# Fitting a helical minibinder to a thioredoxin-like protein

The site on this eukaryotic thioredoxin-like protein posed a problem of mixed chemistry. Tryptophan, methionine, proline and tyrosine side chains lay among histidines and acidic residues, so a binder had to cover nonpolar surface without leaving the neighboring charges cut off from both water and partners.

The target sequence was: MSYVLQHLHNGWQVDQAILVEEDKAVVIRFGHDWDPQCMKMDEILYGIADKVKNFAVFYVVDISEVPDFNKMYELYDPCTVMFFYRNKHIMIDLGTGNNNKINWALEDKQEMIDIVETVYRGARKGRGLVISPKDYSTKYRY

The starting minibinder, 72 residues long, was: MVTRRDLLNALRGYRAYYIMQYGEEPEFSFDDSDDADLDSLKAAAREAVDRYRDDKSVAGIRLKANLEALEQ

In silico complex, binder last:
């Protein structure tokens, strides 16, 4: 089954995507479709979208087209993935020292499935911070 | 909704993918300016999709899907 990652084209669309979703985690990749790290991350997201569709929706945002969030979320890395649930930013402790986002391209589809599922289950219980099922501190010492 | 900018960025993405995969420029070109004309981008995308129709990469799928959405 083919799934094309849906683009959001302005700040209102981003706000609406985050606001209207009542029962799924909203996963947004910020960056550029042509950036090598974004392409690597999008391979992961594209490959898992159908498997997680019951509890997550994926969007992509071009940070030049939609600069509205750049300062707020410090979107200065080539690729950033953030998680939202019921209009709240959900933090995840990955062991890297940055709980606000994933700012590198993951290499394993199952790792991203596990992260998204962990975000969903914790956020659904009312948590604003979840603990990653895998510790990334040994690879990314930040 | 797919936009002109989505198609431009899909062309940029396929070119970048192709160079990374094969170490050379692909055999298509397009106006890479941010204000590139939609009809010219569609023409370049048709050429690229036709020339590389067997490419099953995500970059190729995205380019084809964006072109198809804009031609409906």
């Amino acid at each position: 089954m083919s799934y094309v990652l849906q683009h959001l084209h302005n700040g209102w669309q981003v706000d609406q995507a985050i606001l209207v979703e009542e029962d799924k985690a909203v996963v947004i990749r910020f960056g550029h479709d042509w950036d090598p790290q974004c392409m690597k991350m999008d391979e992961i997201l594209y490959g898992i979208a159908d498997k997680v569709k019951n509890f997550a929706v994926f969007y992509v945002v071009d940070i030049s087209e939609v600069p509205d969030f750049n300062k707020m979320y410090e979107l200065y890395d080539p690729c950033t993935v953030m998680f939202f649930y019921r209009n709240k930013h959900i933090m995840i402790d990955l062991g890297t020292g940055n709980n606000n986002k994933i700012n590198w391209a993951l290499e394993d589809k199952q790792e991203m499935i596990d992260i998204v599922e962990t975000v969903y289950r914790g956020a659904r219980k009312g948590r604003g911070l979840v603990i990653s099922p895998k510790d990334y501190s040994t690879k990314y010492r930040y | 909704m797919v936009t002109r900018r989505d198609l431009l960025n899909a062309l940029r993405g396929y070119r970048a993918y192709y160079i990374m995969q094969y170490g050379e420029e692909p055999e298509f070109s397009f106006d890479d300016s941010d204000d590139a004309d939609l009809d010219s981008l569609k023409a370049a995308a048709r050429e690229a999709v036709d020339r590389y129709r067997d490419d099953k990469s995500v970059a190729g799928i995205r380019l084809k899907a964006n072109l198809e959405a804009l031609e409906q």

All structures and binding effects here were computed and would need experimental confirmation. Each design was made from the best one so far, called the parent. At the outset, the binder met the target through its N-terminal loop, helix 1 and helix 3.

## Helix 1 and the supporting scaffold

The first mutation was N9D. Binder Asn9, in helix 1, rested against target Trp34 and formed a hydrogen bond with target Asp62. Under N9D, the predicted affinity moved sharply downward. No reliable binding arrangement emerged. Aspartate is about the size of asparagine, but it probably replaced a hydrogen-bond donor with a negative charge facing another carboxylate.

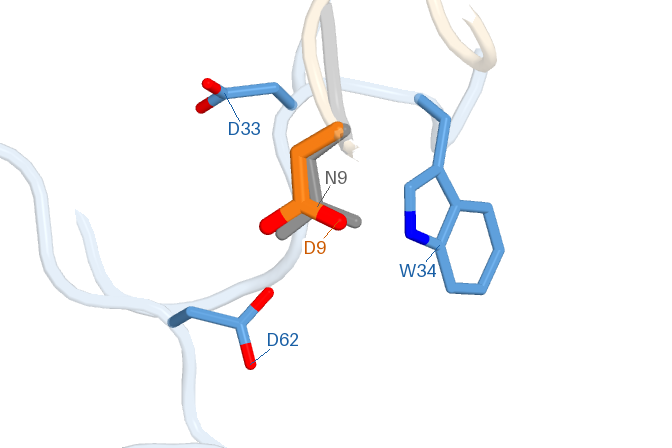
N9D laid onto the parent's pose, with the old side chain in gray, the new one in orange, and target Asp33, Trp34 and Asp62 in blue. These views use one predicted model apiece and draw its polar contacts as dashes; the text follows the consensus of the predictions, so the two can differ.

V49L and K64R changed binder Val49 in helix 2 and Lys64 in helix 3, neither of which touched the target consistently. According to the prediction, this variant bound far better than the parent, and it took the parent's place. The new residues made no lasting target contact either, so the contacts did not explain the gain. An effect on the binder's own fold was possible, but neither mutation could be credited alone.

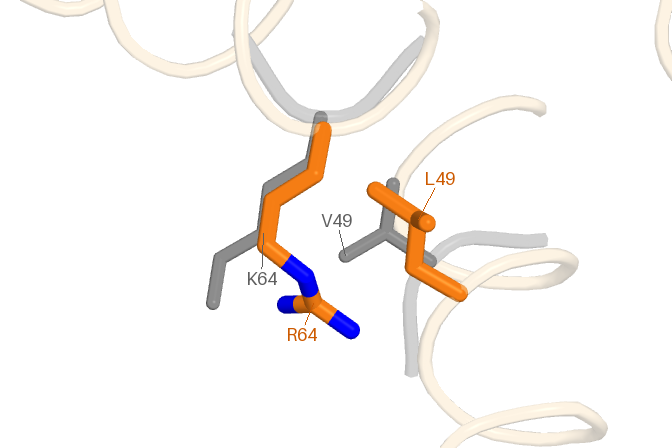
V49L and K64R, with no target residue near enough to be drawn.

## Around target Trp34 and Met39

A59N replaced binder Ala59, a helix 3 residue with no regular partner on the target. Following A59N, predicted binding was enhanced, and the mutation was carried forward. Binder Asn59 lay against target Met39, suggesting that the longer side chain reached surface that a methyl group could not.

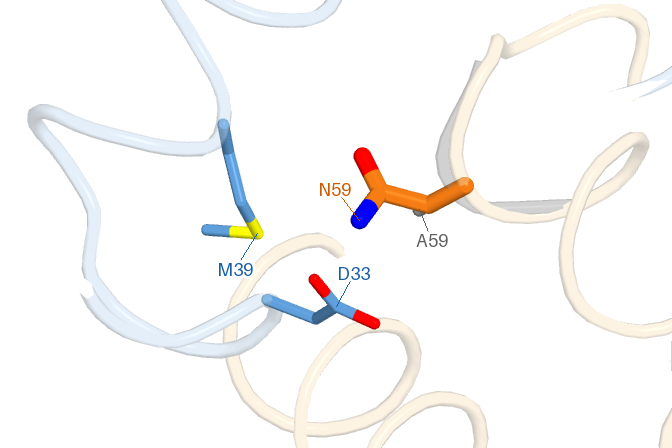
A59N beside target Asp33 and Met39.

The next design combined R5P and A16Q in helix 1, where binder Arg5 leaned on target Glu65 and binder Ala16 on target Met39. The computed bottom line on this pair was much poorer binding. The binder sat differently, with its Pro5 making no persistent contact and its Gln16 hydrogen-bonded to the backbone of target Gly126. Proline may have disturbed the helix, or glutamine may have been too polar for its surroundings.

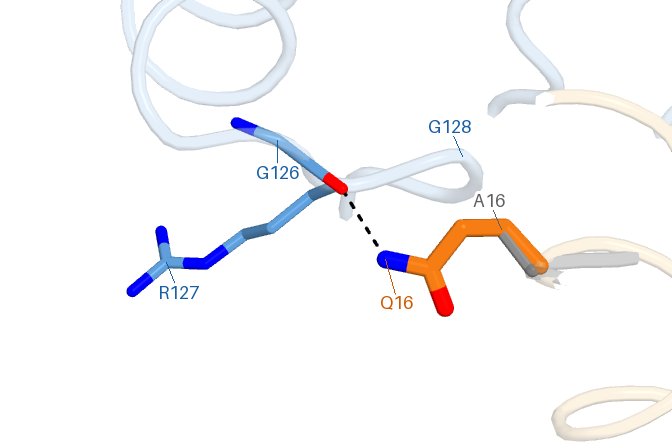
A16Q with the parent laid onto the new pose, near target Gly126, Arg127 and Gly128.

R12E and Y17F altered binder Arg12, which lay against target Trp34, and binder Tyr17, which only grazed target Met39. Modeling suggested that, upon these mutations, the binder lost much of its affinity. It could no longer be placed with confidence. Arginine interacts well with aromatic rings, whereas glutamate would bring negative charge to an already acidic site. That was a plausible cause, although losing the tyrosine hydroxyl might also have mattered.

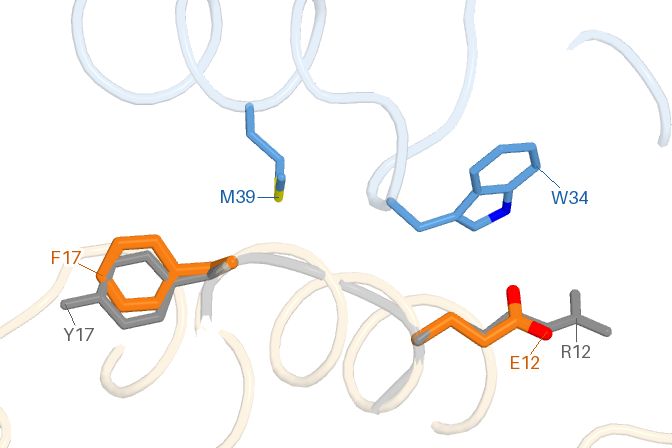
R12E and Y17F laid onto the parent's pose, with target Trp34 and Met39.

## The start of helix 1 and the face of helix 3

D6E lengthened binder Asp6, which touched target His7 and His9, hydrogen-bonded to the latter, and sat near the like charge of target Glu65. Under D6E, the modeled affinity fell steeply. Binder Glu6 kept the hydrogen bond but no longer touched target His7, and binder Thr3 and Arg5 lost target His9 and Glu65, respectively. New contacts from binder Ala16, Met20 and Val58 to target Trp34, Met39 and Asp42, in that order, did not compensate. One extra methylene seemed enough to shift the fit along the interface.

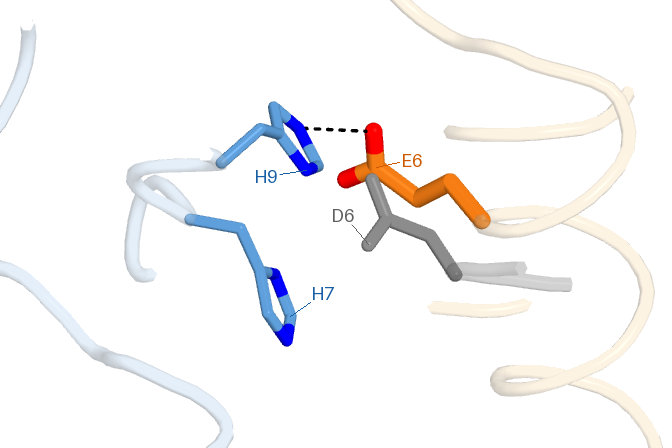
D6E beside target His7 and His9.

R5K and I61V changed binder Arg5, next to target Glu65, and binder Ile61, which rested on target Tyr46. The variant was predicted to bind far worse than the parent, and its position on the target was uncertain. Lysine keeps the charge but lacks the broad guanidinium group, while valine offers an aromatic ring less surface. Either loss could have been responsible.

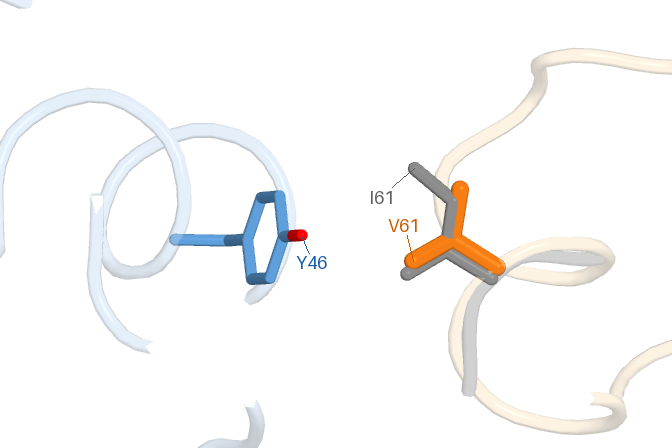
I61V laid onto the parent's pose, with target Tyr46.

R5K was then paired with N59P, changing the binder residues that touched target Glu65 and Met39. Following these mutations, computed binding was greatly reduced. No dependable pose was found. Proline lacks a backbone amide hydrogen and may have distorted helix 3, but its effect could not be separated from that of the lysine.

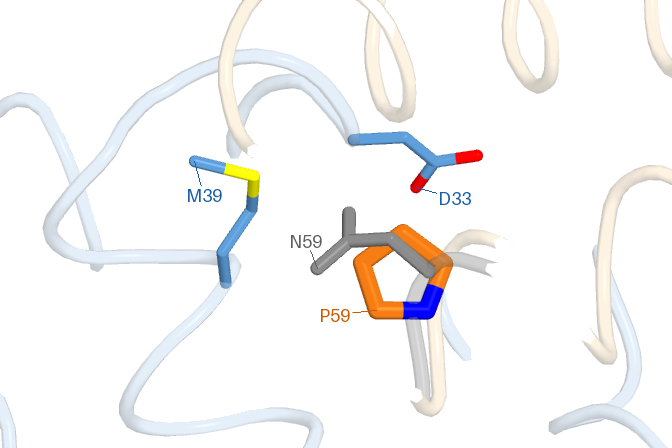
N59P near target Asp33 and Met39.

M20L and V58A involved binder Met20, which met target Pro36, and binder Val58, which sat against target Glu43 and Tyr46. The verdict from the prediction was much poorer binding. The complex was too uncertain to assign new contacts. Leucine is branched and has less reach than methionine, and alanine lacks two of valine's carbons, so either might have loosened the fit against the target helix.

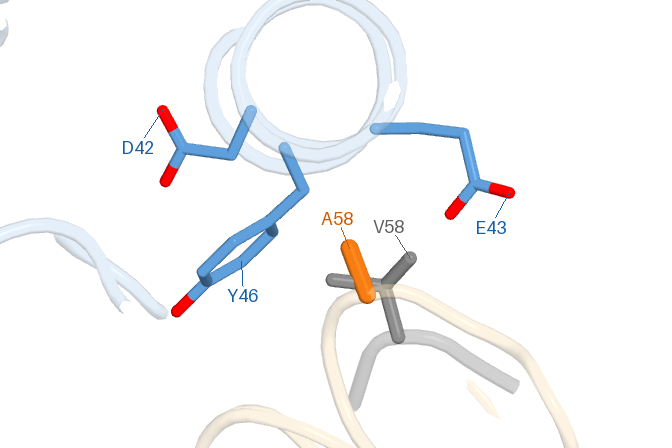
V58A with target Asp42, Glu43 and Tyr46.

A65K put a long, charged side chain where binder Ala65 touched target Tyr3. Modeling suggested that the binder lost a great deal of affinity. Binder Lys65 still touched that tyrosine, and binder Ile61 and Arg62 gained contacts with target Val4 and His7, respectively, while binder Asp6 lost its packing against target His9. The lysine may have nudged the binder out of its preferred seating, although these contact changes hardly explained so large a drop.

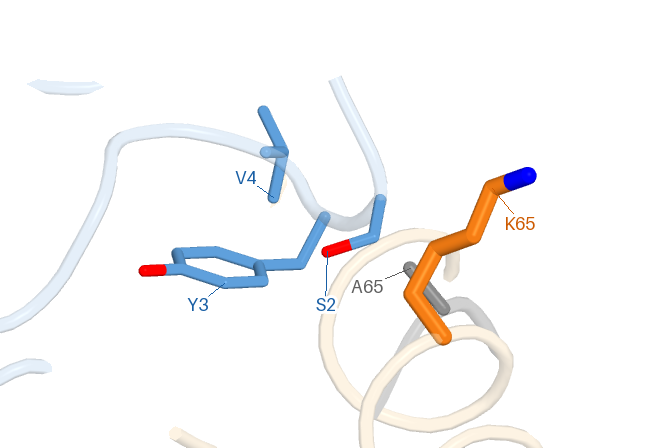
A65K beside target Ser2, Tyr3 and Val4.

## The target's acidic residues

R62W replaced binder Arg62, which lay against target Asp33 and formed salt bridges with target Asp33 and Asp42, close to the positive charge of target Arg29. Under R62W, the expected affinity dropped sharply. No convincing complex remained. Tryptophan would remove any repulsion from the target arginine, but it could not pair with the aspartates, and its bulk may also have been hard to accommodate.

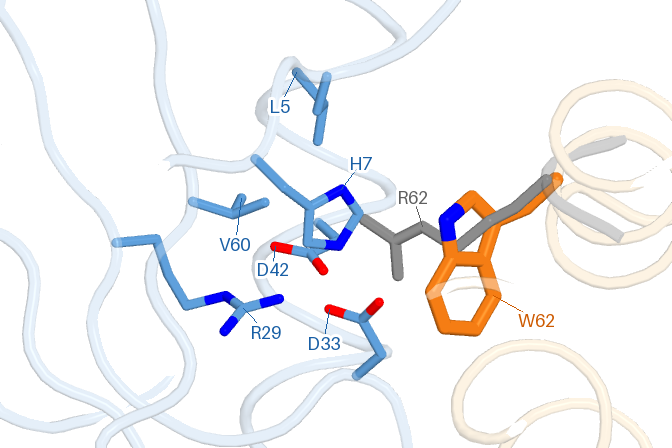
R62W laid onto the parent's pose, among target residues including Arg29, Asp33 and Asp42.

R5I and E68I placed isoleucines at binder Arg5, the neighbor of target Glu65, and binder Glu68, which had no consistent target contact. According to the prediction, this variant bound far worse than the parent. Its docking was unresolved. Removing a positive charge beside the target glutamate was a reasonable suspect, but the second mutation could have affected helix 3.

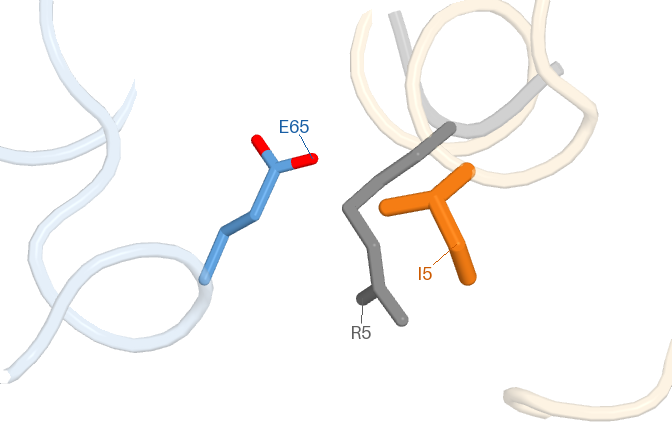
R5I laid onto the parent's pose, with target Glu65.

## The nonpolar patch and its charged border

A16I enlarged binder Ala16, which touched target Met39, while L49V restored the original valine at a binder position with no stable target contact. Following these mutations, predicted binding was enhanced, and this design became the parent. Binder Ile16 spanned target Trp34 and Met39, and binder Val58 gained a backbone hydrogen bond to target Glu43. Fuller coverage of the nonpolar patch was a likely explanation, though a contribution from the reversion could not be excluded.

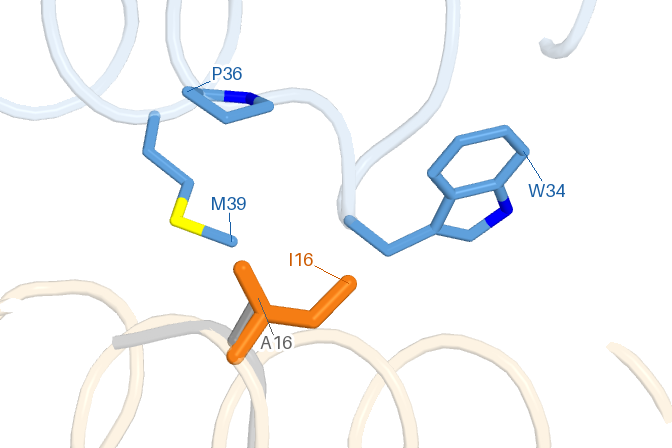
A16I with target Trp34, Pro36 and Met39.

R12F and I16M changed binder Arg12, on target Trp34, and binder Ile16, on target Trp34 and Met39. The bottom line was much poorer predicted binding. Neither new side chain could be placed reliably. Phenylalanine gave up a positive charge near an acidic surface, and methionine exchanged a compact branched shape for a flexible one. Hydrophobicity alone apparently did not satisfy this patch.

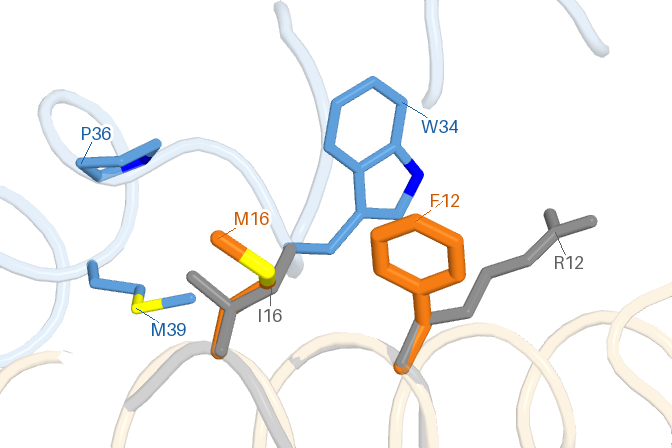
R12F and I16M laid onto the parent's pose, with target Trp34, Pro36 and Met39.

R62S shortened binder Arg62, the salt-bridge partner of target Asp33 and Asp42. Modeling suggested that, upon R62S, the binder lost much of its affinity. It found no well-defined position on the target. Since a small polar residue and a large aromatic one had both fared badly here, the missing salt bridges were a better explanation than crowding.

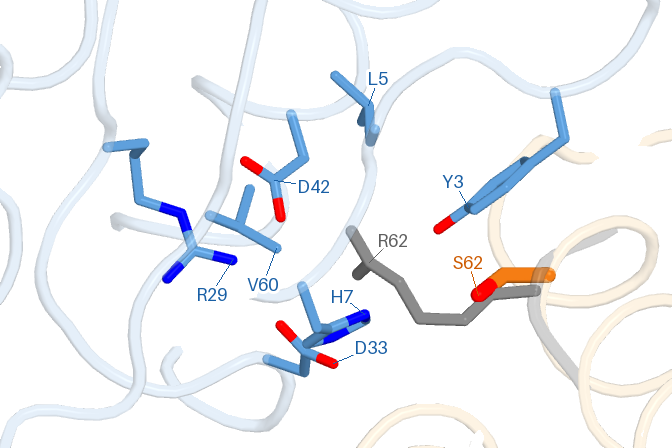
R62S laid onto the parent's pose, among target residues including Arg29, Asp33 and Asp42.

N59V exchanged binder Asn59, which lay against target Met39, for a nonpolar residue. Under N59V, the predicted affinity moved far downward. The binder adopted another pose, in which its Val59 touched target Asn87. Alanine had been tolerated here and asparagine preferred, so valine's branching next to the backbone may have fitted poorly.

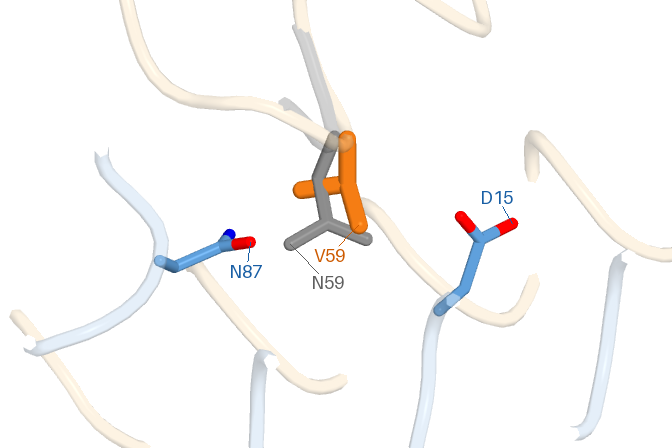
N59V with the parent laid onto the new pose, near target Asp15 and Asn87.

## The interface as a whole

The best design came from the A16I and L49V step and differed from the start by A16I, A59N and K64R. It was predicted to bind far better than the starting binder, with a confidently modeled interface.

Its sequence was: MVTRRDLLNALRGYRIYYIMQYGEEPEFSFDDSDDADLDSLKAAAREAVDRYRDDKSVNGIRLRANLEALEQ

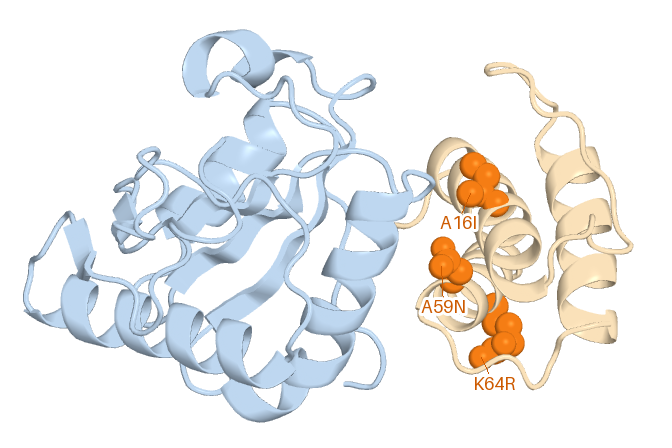
The final complex, with the target in pale blue, the binder in pale orange, and side chains that differ from the start as orange spheres.

On binder helix 1, the predictions favored closely fitted polar residues: a short Asp6 against target His7 and His9, and a neutral Asn9 bonded to target Asp62. The favored design also set binder Arg5 beside target Glu65 and binder Arg12 against target Trp34, while nonpolar binder Ile16 and Met20 covered target Trp34, Pro36 and Met39. Those four binder positions had been changed only in paired mutations, so their individual requirements were less certain.

On binder helix 3, the clearest preferences were Arg62, bridging target Asp33 and Asp42, and Asn59 against target Met39. Aliphatic binder Val58 and Ile61 covered target Tyr46, and alanine was preferred to lysine at binder position 65. Binder Arg64 was retained without an evident interface role.

The predictions argued against adding negative charge near target Asp62, lengthening binder Asp6, or giving up the salt bridges, and more tentatively against prolines in the contacting helices. They favored covering the nonpolar patch snugly while keeping the polar partners around it in place.